User: The target is dinitrogenase iron-molybdenum cofactor biosynthesis protein: MREKRVLIPIFREEVHPRFDRAGEILVVAFSGDGQPLERKILLLAQPSADEICDHVLRERITHVICGAIEEEYYHYLRWKRIDVLDFVAGPFEEVLARFTRGEAKSGDVLFARKDVHE

The starting nanobody, numbered sequentially along its chain, is: AVQLQASGGGFVQPGGSLRLSCAASGFTVSDYVIGWFRQAPGKEREFVSYIFVKIGLTYYEDSVKGRFTISRDNSKNTVYLQMNSLRAEDTATYYCAAADPRSNDEDGYDYWGQGTQVTVSS

Here is the predicted structure of the unmutated complex.
């Protein structure tokens, strides 16, 4: 199994509802067997779909998980052979958990689990 | 009829500049990816640059980065390739081509123009 590198435009603890309006992106790398290898948050000088697409190339991203995305940027990412899971909502930690289990998909709407180990 | 026409080639000395044009008829360039390719005698055709015309995102082959700039003029239904700091190895026939971005296929150029010759020599 190949390494997977995930980019998520975020707002606070959640997937940002708009790909083009996020000020921060989360990058997480997983080994082929799902072990976390790298995790970082990159701050954008301003919201920019163009800059996020540049990071996709620079960070060797394999999967984008995002909220709403304009059609042209969706096709750009797909043309670069990036798997795009769009219209995803909810805490990005829950999205990542589903991703590592092979269960994440476009249109997922997830809820926070706050009762674990308070 | 869907047609692409590459033009603007010529003879230039090393270090010189040329601007190539890719004019489209029969379709709107802003709906497409427009790519430039080149082929020198005895060599395989190679990719040079592309532009997703509607959003302006571009990509360049490493050997031309910083020297070539692809751009668009939607009012003239035309894409340009500005070539600066030309070298002898840039000598080739240059072609433009169009791909539907919805194909999701980087190799999916369906429409090709006639080429224009660029010769860089002392």
């Amino acid at each position: 199994m190949r390494e997977k590198r995930v980019l998520i435009p975020i707002f606070r603890e959640e997937v940002h509802p708009r790909f083009d309006r996020a000020g921060e992106i989360l990058v997480v790398a997983f080994s082929g067997d799902g072990q976390p290898l790298e995790r970082k948050i990159l701050l954008l000088a301003q919201p920019s779909a163009d800059e996020i697409c540049d990071h996709v190339l620079r960070e060797r991203i394999t999967h984008v998980i995002c909220g709403a995305i304009e059609e042209e940027y969706y096709h750009y990412l797909r043309w670069k052979r990036i798997d795009v899971l769009d219209f995803v909502a909810g805490p990005f930690e829950e999205v990542l958990a589903r991703f590592t289990r092979g269960e994440a998909k476009s249109g997922d709407v997830l809820f926070a689990r706050k009762d674990v180990h308070e | 009829a869907v047609q692409l026409q590459a033009s603007g080639g010529g003879f230039v000395q090393p270090g010189g500049s040329l601007r190539l044009s890719c004019a489209a008829s029969g379709f709107t360039v802003s709906d497409y990816v427009i790519g430039w390719f080149r082929q020198a005698p005895g060599k395989e055709r190679e990719f040079v640059s592309y532009i997703f015309v509607k959003i302006g995102l571009t990509y360049y082959e490493d050997s031309v980065k910083g020297r070539f700039t692809i751009s668009r003029d939607n009012s003239k239904n035309t894409v340009y390739l500005q070539m600066n700091s030309l070298r002898a190895e840039d000598t080739a026939t240059y072609y433009c081509a169009a791909a539907d971005p919805r194909s999701n296929d980087e190799d999916g150029y369906d429409y090709w123009g006639q080429g224009t010759q660029v010769t860089v020599s002392s």

Reply: All structures and binding outcomes here are computed predictions, not laboratory measurements.

User: The binder's F52, in CDR2, rests against target Y76 and W79. Is binding impaired by F52W?

Reply: Yes, predicted binding is impaired, so the starting design remains the current lead. The mutant has no reliable pose. Tryptophan is still aromatic, but its larger ring may fit poorly beside these target rings.

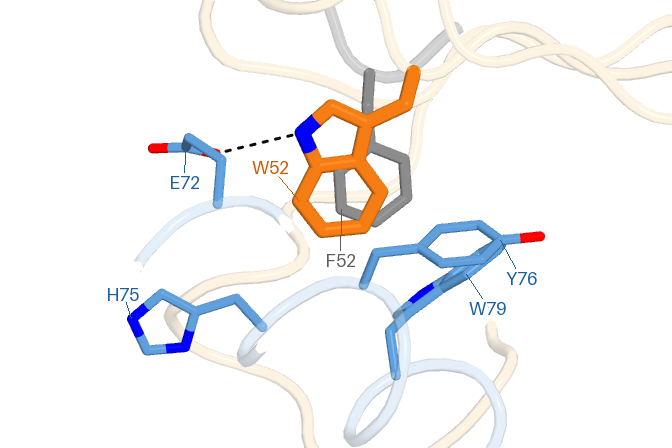
F52W near target H75, Y76 and W79, with the old side chain gray, the new one orange and target residues blue. Dashes in these pictures mark polar contacts in a single prediction; some don't hold up in repeat predictions, and the text doesn't count them.

User: V33 in CDR1 touches target W79, while N104 in CDR3 hydrogen-bonds to target H75 and touches R78. Would V33L with N104L be a step backward?

Reply: Yes, modelled binding worsens, and both changes are dropped. No dependable pose emerges. Leucine could crowd target W79 from position 33 or suit the polar surroundings of 104 poorly, but the effects cannot be separated.

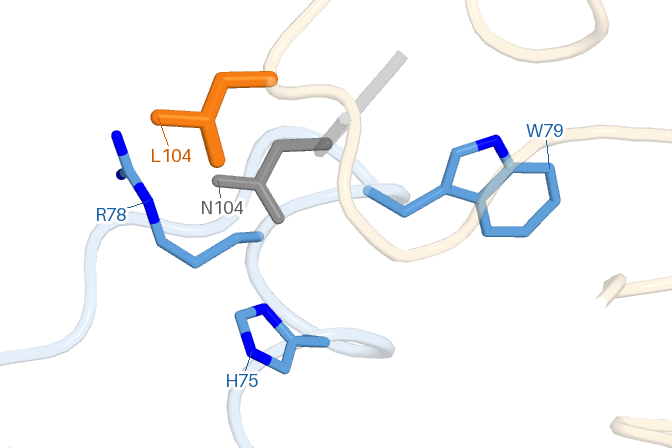
N104L with target H75, R78 and W79.

User: Suppose only N104 changes, beside target H75 and R78. Is the N104D mutant a stronger binder than the current lead?

Reply: Yes, it is predicted to be stronger and becomes the current lead. D104 makes no lasting target contact. Binder Y50 gains packing and a hydrogen bond with target Y76, and F52 trades target W79 for H75. Binder K54 loses its salt bridge to target E72, and E106 leaves target W79. The benefit may be indirect, through a shift in how the loops sit.

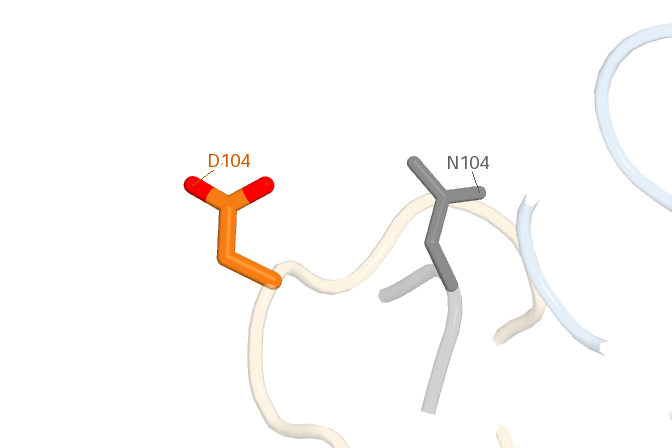
N104D, with the earlier binder overlaid on the mutant's pose.

User: The binder's L57, in CDR2, lies against target D50, C53 and Y76. What is your best estimate of whether L57W strengthens, weakens or preserves binding?

Reply: It weakens it greatly, by this estimate, and is discarded. The binder cannot be placed with confidence. A broad, rigid indole is probably too bulky for the space leucine occupies.

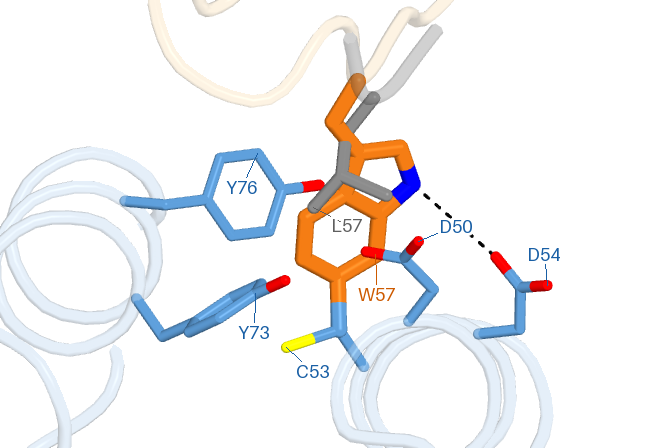
L57W with target D50, C53, Y73 and Y76.

User: Binder V33 touches target W79, and Y50 in CDR2 contacts target Y76 and W79, hydrogen-bonding to the former. Would V33A with Y50L help or hurt?

Reply: They hurt badly in the prediction, and neither is kept. There is no trustworthy pose. Shrinking both side chains plausibly strips packing from target W79, though either change could dominate.

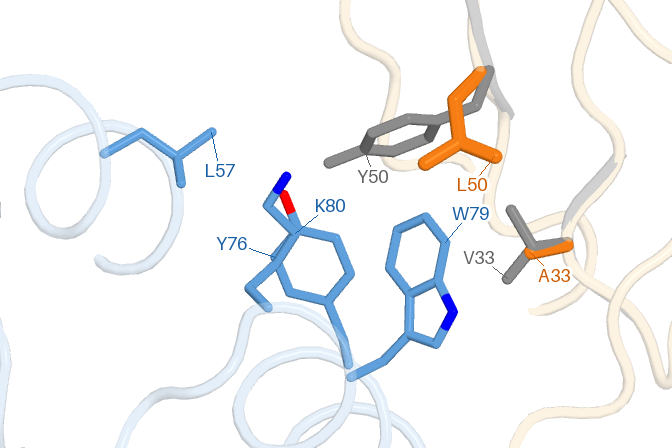
V33A and Y50L overlaid on the earlier pose, with target Y76, W79 and K80.

User: Binder F52 now meets target H75 and Y76, and Y109 in CDR3 meets target W79. Can a mutant with F52Q and Y109D out-bind the current lead?

Reply: No, it is predicted to fall far short, so the lead stands. Its placement is uncertain. Replacing two aromatic rings with polar groups probably removes surfaces that suit the target's own rings.

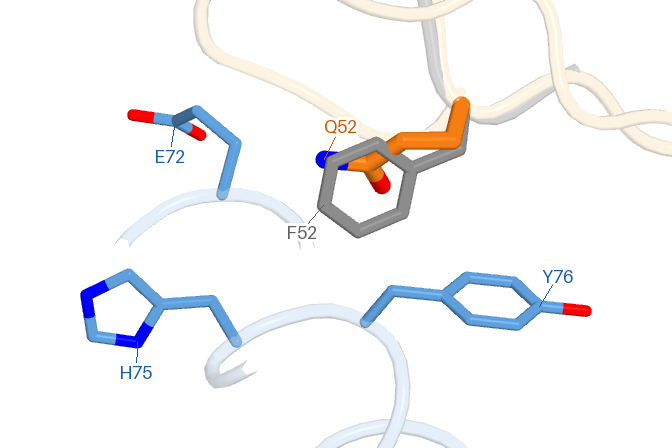
F52Q overlaid on the earlier pose, with target E72, H75 and Y76.

User: Binder Y50 and F52 share target Y76, and also touch W79 and H75 respectively. Is binding impaired by Y50F with F52T?

Reply: Yes, severely, according to the prediction, and the pair is dropped. No clear binding arrangement appears. Position 50 loses its hydrogen-bonding hydroxyl and 52 loses its ring, and either loss could matter.

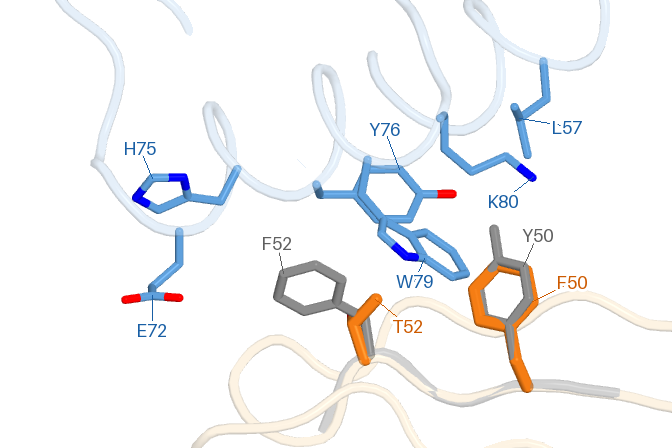
Y50F and F52T overlaid on the earlier pose, with target H75, Y76, W79 and K80.

User: Binder V33 contacts target W79, binder L57 contacts target D50, C53 and Y76, and P101 in CDR3 grazes target H75 and W79. Would V33Y, L57R and P101N together be a step backward?

Reply: Yes, computed binding worsens sharply, and none carries forward. Without a reliable pose, the cause is open: added bulk at 33, charge at a hydrophobic contact at 57, or a looser loop without proline.

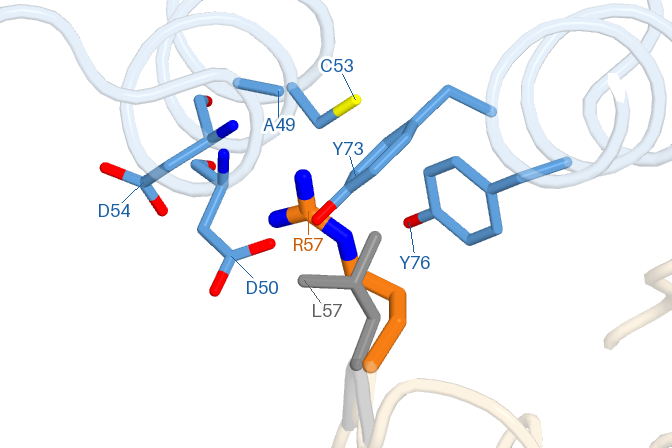
L57R overlaid on the earlier pose, with target D50, C53, D54 and Y76.

User: Return to the binder's F52, against target H75 and Y76. Is the F52I mutant stronger than the current lead?

Reply: No, it is predicted to be much weaker and is set aside. Its contacts cannot be assigned reliably. Since both isoleucine and tryptophan lose ground, this position seems to need phenylalanine's size and flat shape as well as hydrophobicity.

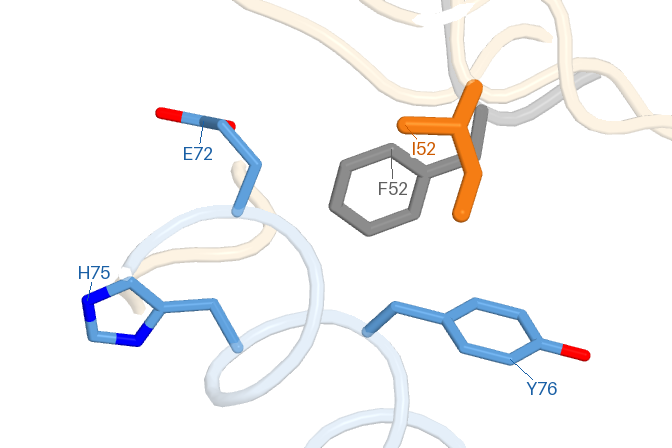
F52I with target E72, H75 and Y76.

User: Binder F52 and L57 both touch target Y76. By your estimate, does F52G with L57F strengthen, weaken or preserve binding?

Reply: It weakens predicted binding greatly, leaving the lead unchanged. No convincing pose is found. Glycine removes the ring at 52 while phenylalanine enlarges 57, and the earlier single changes suggest both could be costly.

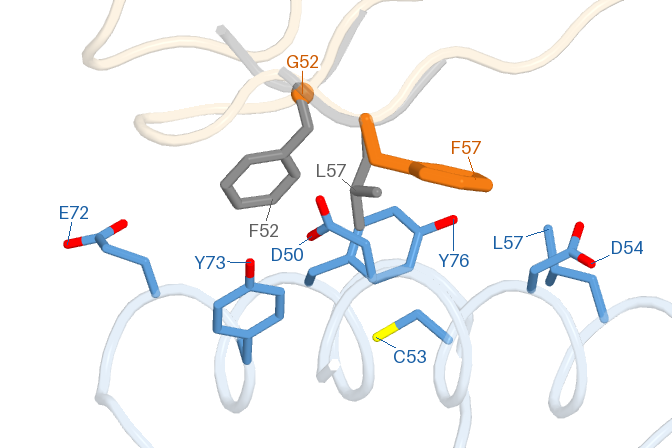
F52G and L57F overlaid on the earlier pose, with target C53, E72, Y73 and Y76.

User: K54 in CDR2 still touches target E72, without its original salt bridge. Would K54S help or hurt the interaction?

Reply: It is predicted to help, and joins N104D in the current lead. S54 keeps the contact with target E72 and adds a hydrogen bond, while binder F52 regains target W79. A short hydroxyl side chain may meet this carboxylate more readily than a long, flexible lysine does.

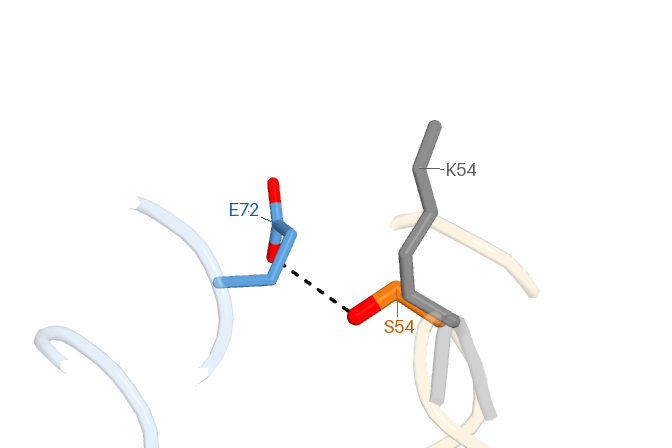
K54S with target E72.

User: Binder Y50 sits against target Y76 and W79, with a hydrogen bond to Y76. Can the Y50V mutant out-bind the current lead?

Reply: No, its modelled binding falls far short, so tyrosine stays. The pose is unresolved, but valine lacks both ring and hydroxyl and is probably too short to span those target residues.

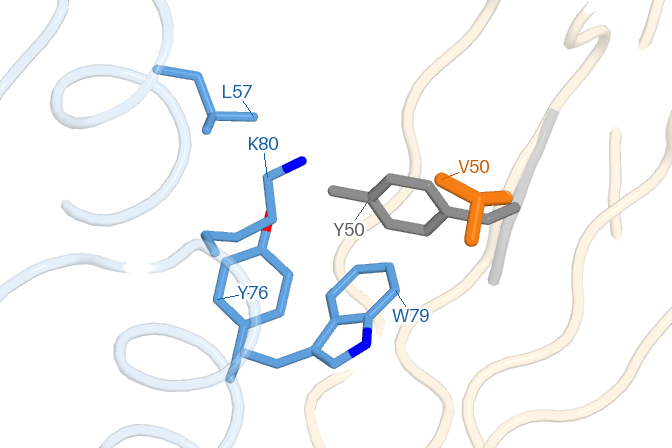
Y50V overlaid on the earlier pose, with target L57, Y76, W79 and K80.

User: Binder Y109 now only brushes target W79. Is binding impaired by Y109W?

Reply: No, predicted binding is about the same, and the current lead keeps Y109. W109 does settle against target W79, so the larger ring seems to fit, but the fuller contact brings no clear advantage.

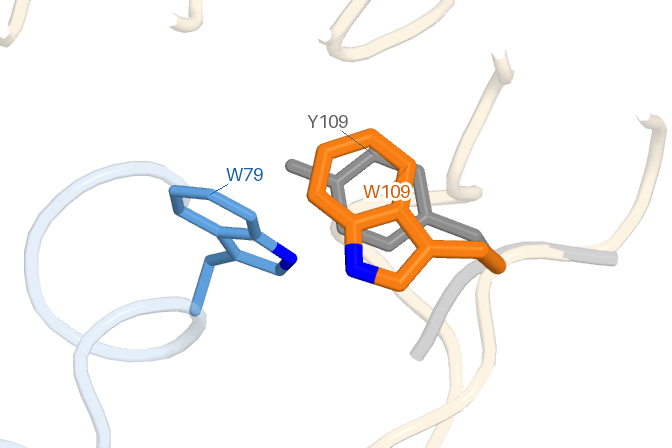
Y109W with target W79.

User: Binder Y50 contacts target Y76 and W79, and S54 hydrogen-bonds to target E72. R102 in CDR3 forms a salt bridge with that glutamate and touches target H75. Would Y50K, S54N and R102N be a step backward?

Reply: Yes, expected binding worsens greatly, and all are rejected. The mutant has no dependable placement. Losing the ring at 50 or the charge pairing at 102 could explain it, though no change is isolated.

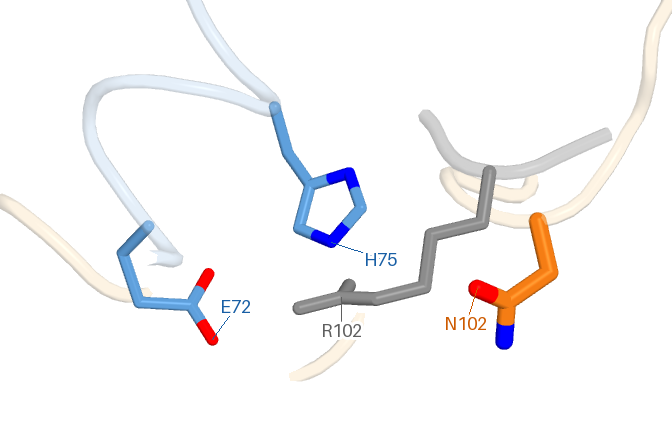
R102N overlaid on the earlier pose, with target E72 and H75.

User: Binder L57 meets target D50, C53 and Y76. In CDR3, G108 has no stable target contact and Y109 skims target W79. Is a mutant with L57I, G108D and Y109W stronger than the current lead?

Reply: Yes, stronger in the prediction, and all three carry forward. I57 packs against target C53, Y73 and Y76, W109 meets target W79, and D108 has no consistent partner. Binder A99 gains target W79, and D104 gains packing and a salt bridge with target R78. Meanwhile, S54's packing and R102's salt bridge with target E72 are lost, as is P101's packing against target W79.

Isoleucine may suit the hydrophobic patch by changing shape without adding bulk. Y109W alone is neutral, so the gain may come from the other changes or the combination.

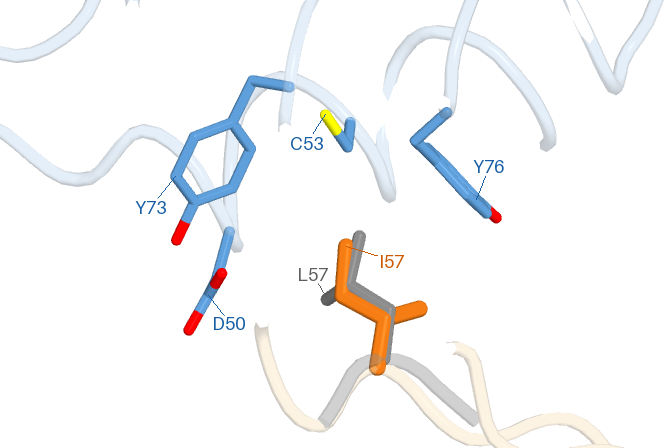
L57I with target D50, C53, Y73 and Y76.

User: Binder Y50 still hydrogen-bonds to target Y76 and touches W79, while S54 only grazes target E72. Would you estimate that Y50F with S54D strengthens, weakens or preserves binding?

Reply: It weakens it sharply, by this estimate, and neither change stays. The prediction offers no firm pose. Phenylalanine cannot make the hydrogen bond, and aspartate may repel target E72, so the hydroxyl's own importance remains unsettled.

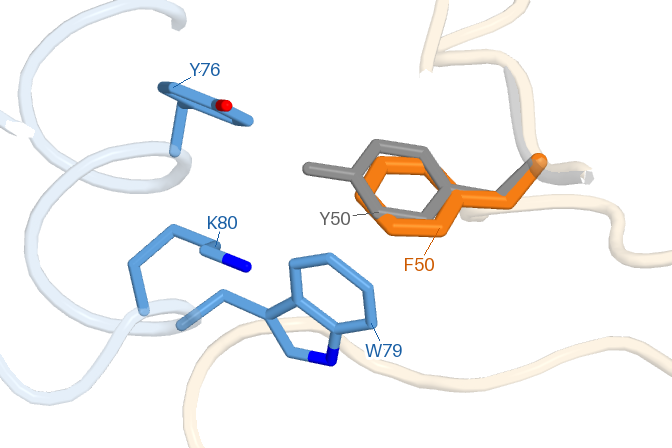
Y50F overlaid on the earlier pose, with target Y76, W79 and K80.

User: V29 in CDR1 has no persistent target contact. D105 in CDR3 makes a backbone hydrogen bond to target W79 and a salt bridge with R81. Would V29I with D105S help or hurt?

Reply: They help predicted binding, and this mutant becomes the current lead. I29 also lacks a regular target partner. S105 keeps the backbone bond and replaces the salt bridge with a hydrogen bond and packing against target R81. Binder P101 regains target W79 as A99 loses it, and D104 leaves target R78. Serine may let the loop sit more comfortably, but an indirect effect of I29 is also possible.

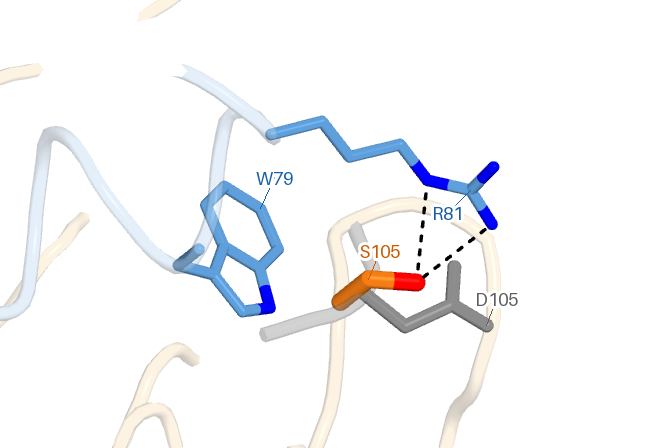
D105S with target W79 and R81.

User: Binder Y50 now hydrogen-bonds to target Y76 and K80 and packs against Y76 and W79. In this setting, can the Y50V mutant out-bind the current lead?

Reply: No, it again falls far short in the prediction and is dropped. No reliable pose remains, suggesting that gains elsewhere cannot replace this tyrosine's contacts.

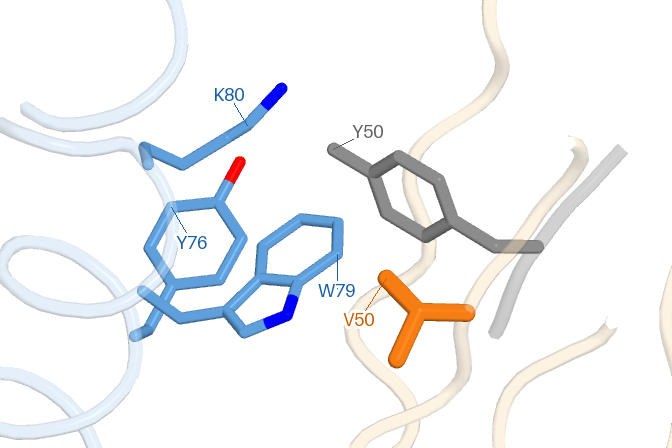
Y50V with target Y76, W79 and K80.

User: Which design is best overall?

Reply: The one carrying V29I, K54S, L57I, N104D, D105S, G108D and Y109W. It is predicted to bind far better than the start, with a confidently modelled interface.

Its sequence is: AVQLQASGGGFVQPGGSLRLSCAASGFTISDYVIGWFRQAPGKEREFVSYIFVSIGITYYEDSVKGRFTISRDNSKNTVYLQMNSLRAEDTATYYCAAADPRSDSEDDWDYWGQGTQVTVSS

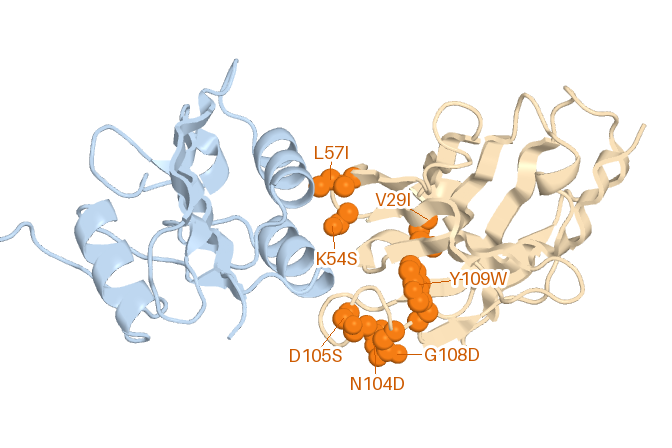
The whole final complex, with the target pale blue, the binder pale orange and side chains that differ from the start as orange spheres.

User: What does this target want from a binder?

Reply: The predictions favor a close fit to the target's helical patch of Y73, H75, Y76 and W79. In CDR2, they favor tyrosine at 50, packing against target Y76 and W79 and hydrogen-bonding to Y76 and K80, and phenylalanine at 52, against target H75, Y76 and W79. Medium aliphatic side chains at 55 and 57 cover target Y73 and Y76, while binder Y59 meets target L57. Binder V33, P101 and W109 surround target W79, although tyrosine serves about equally at 109 when compared directly.

Around that patch, the favored design is polar. Serine suits 54 beside target E72, and binder R102 pairs with target E71 and hydrogen-bonds to H75. Binder S105 and E106 make backbone hydrogen bonds with target W79, while E106 and D107 form salt bridges with target K80 and R81 respectively. Most of these polar contacts are not tested individually.

The clearest things to avoid are valine at 50, isoleucine or tryptophan at 52, and tryptophan at 57. Every mutant altering 50 or 52 loses predicted binding, so the predictions favor keeping both rings and making modest changes around them.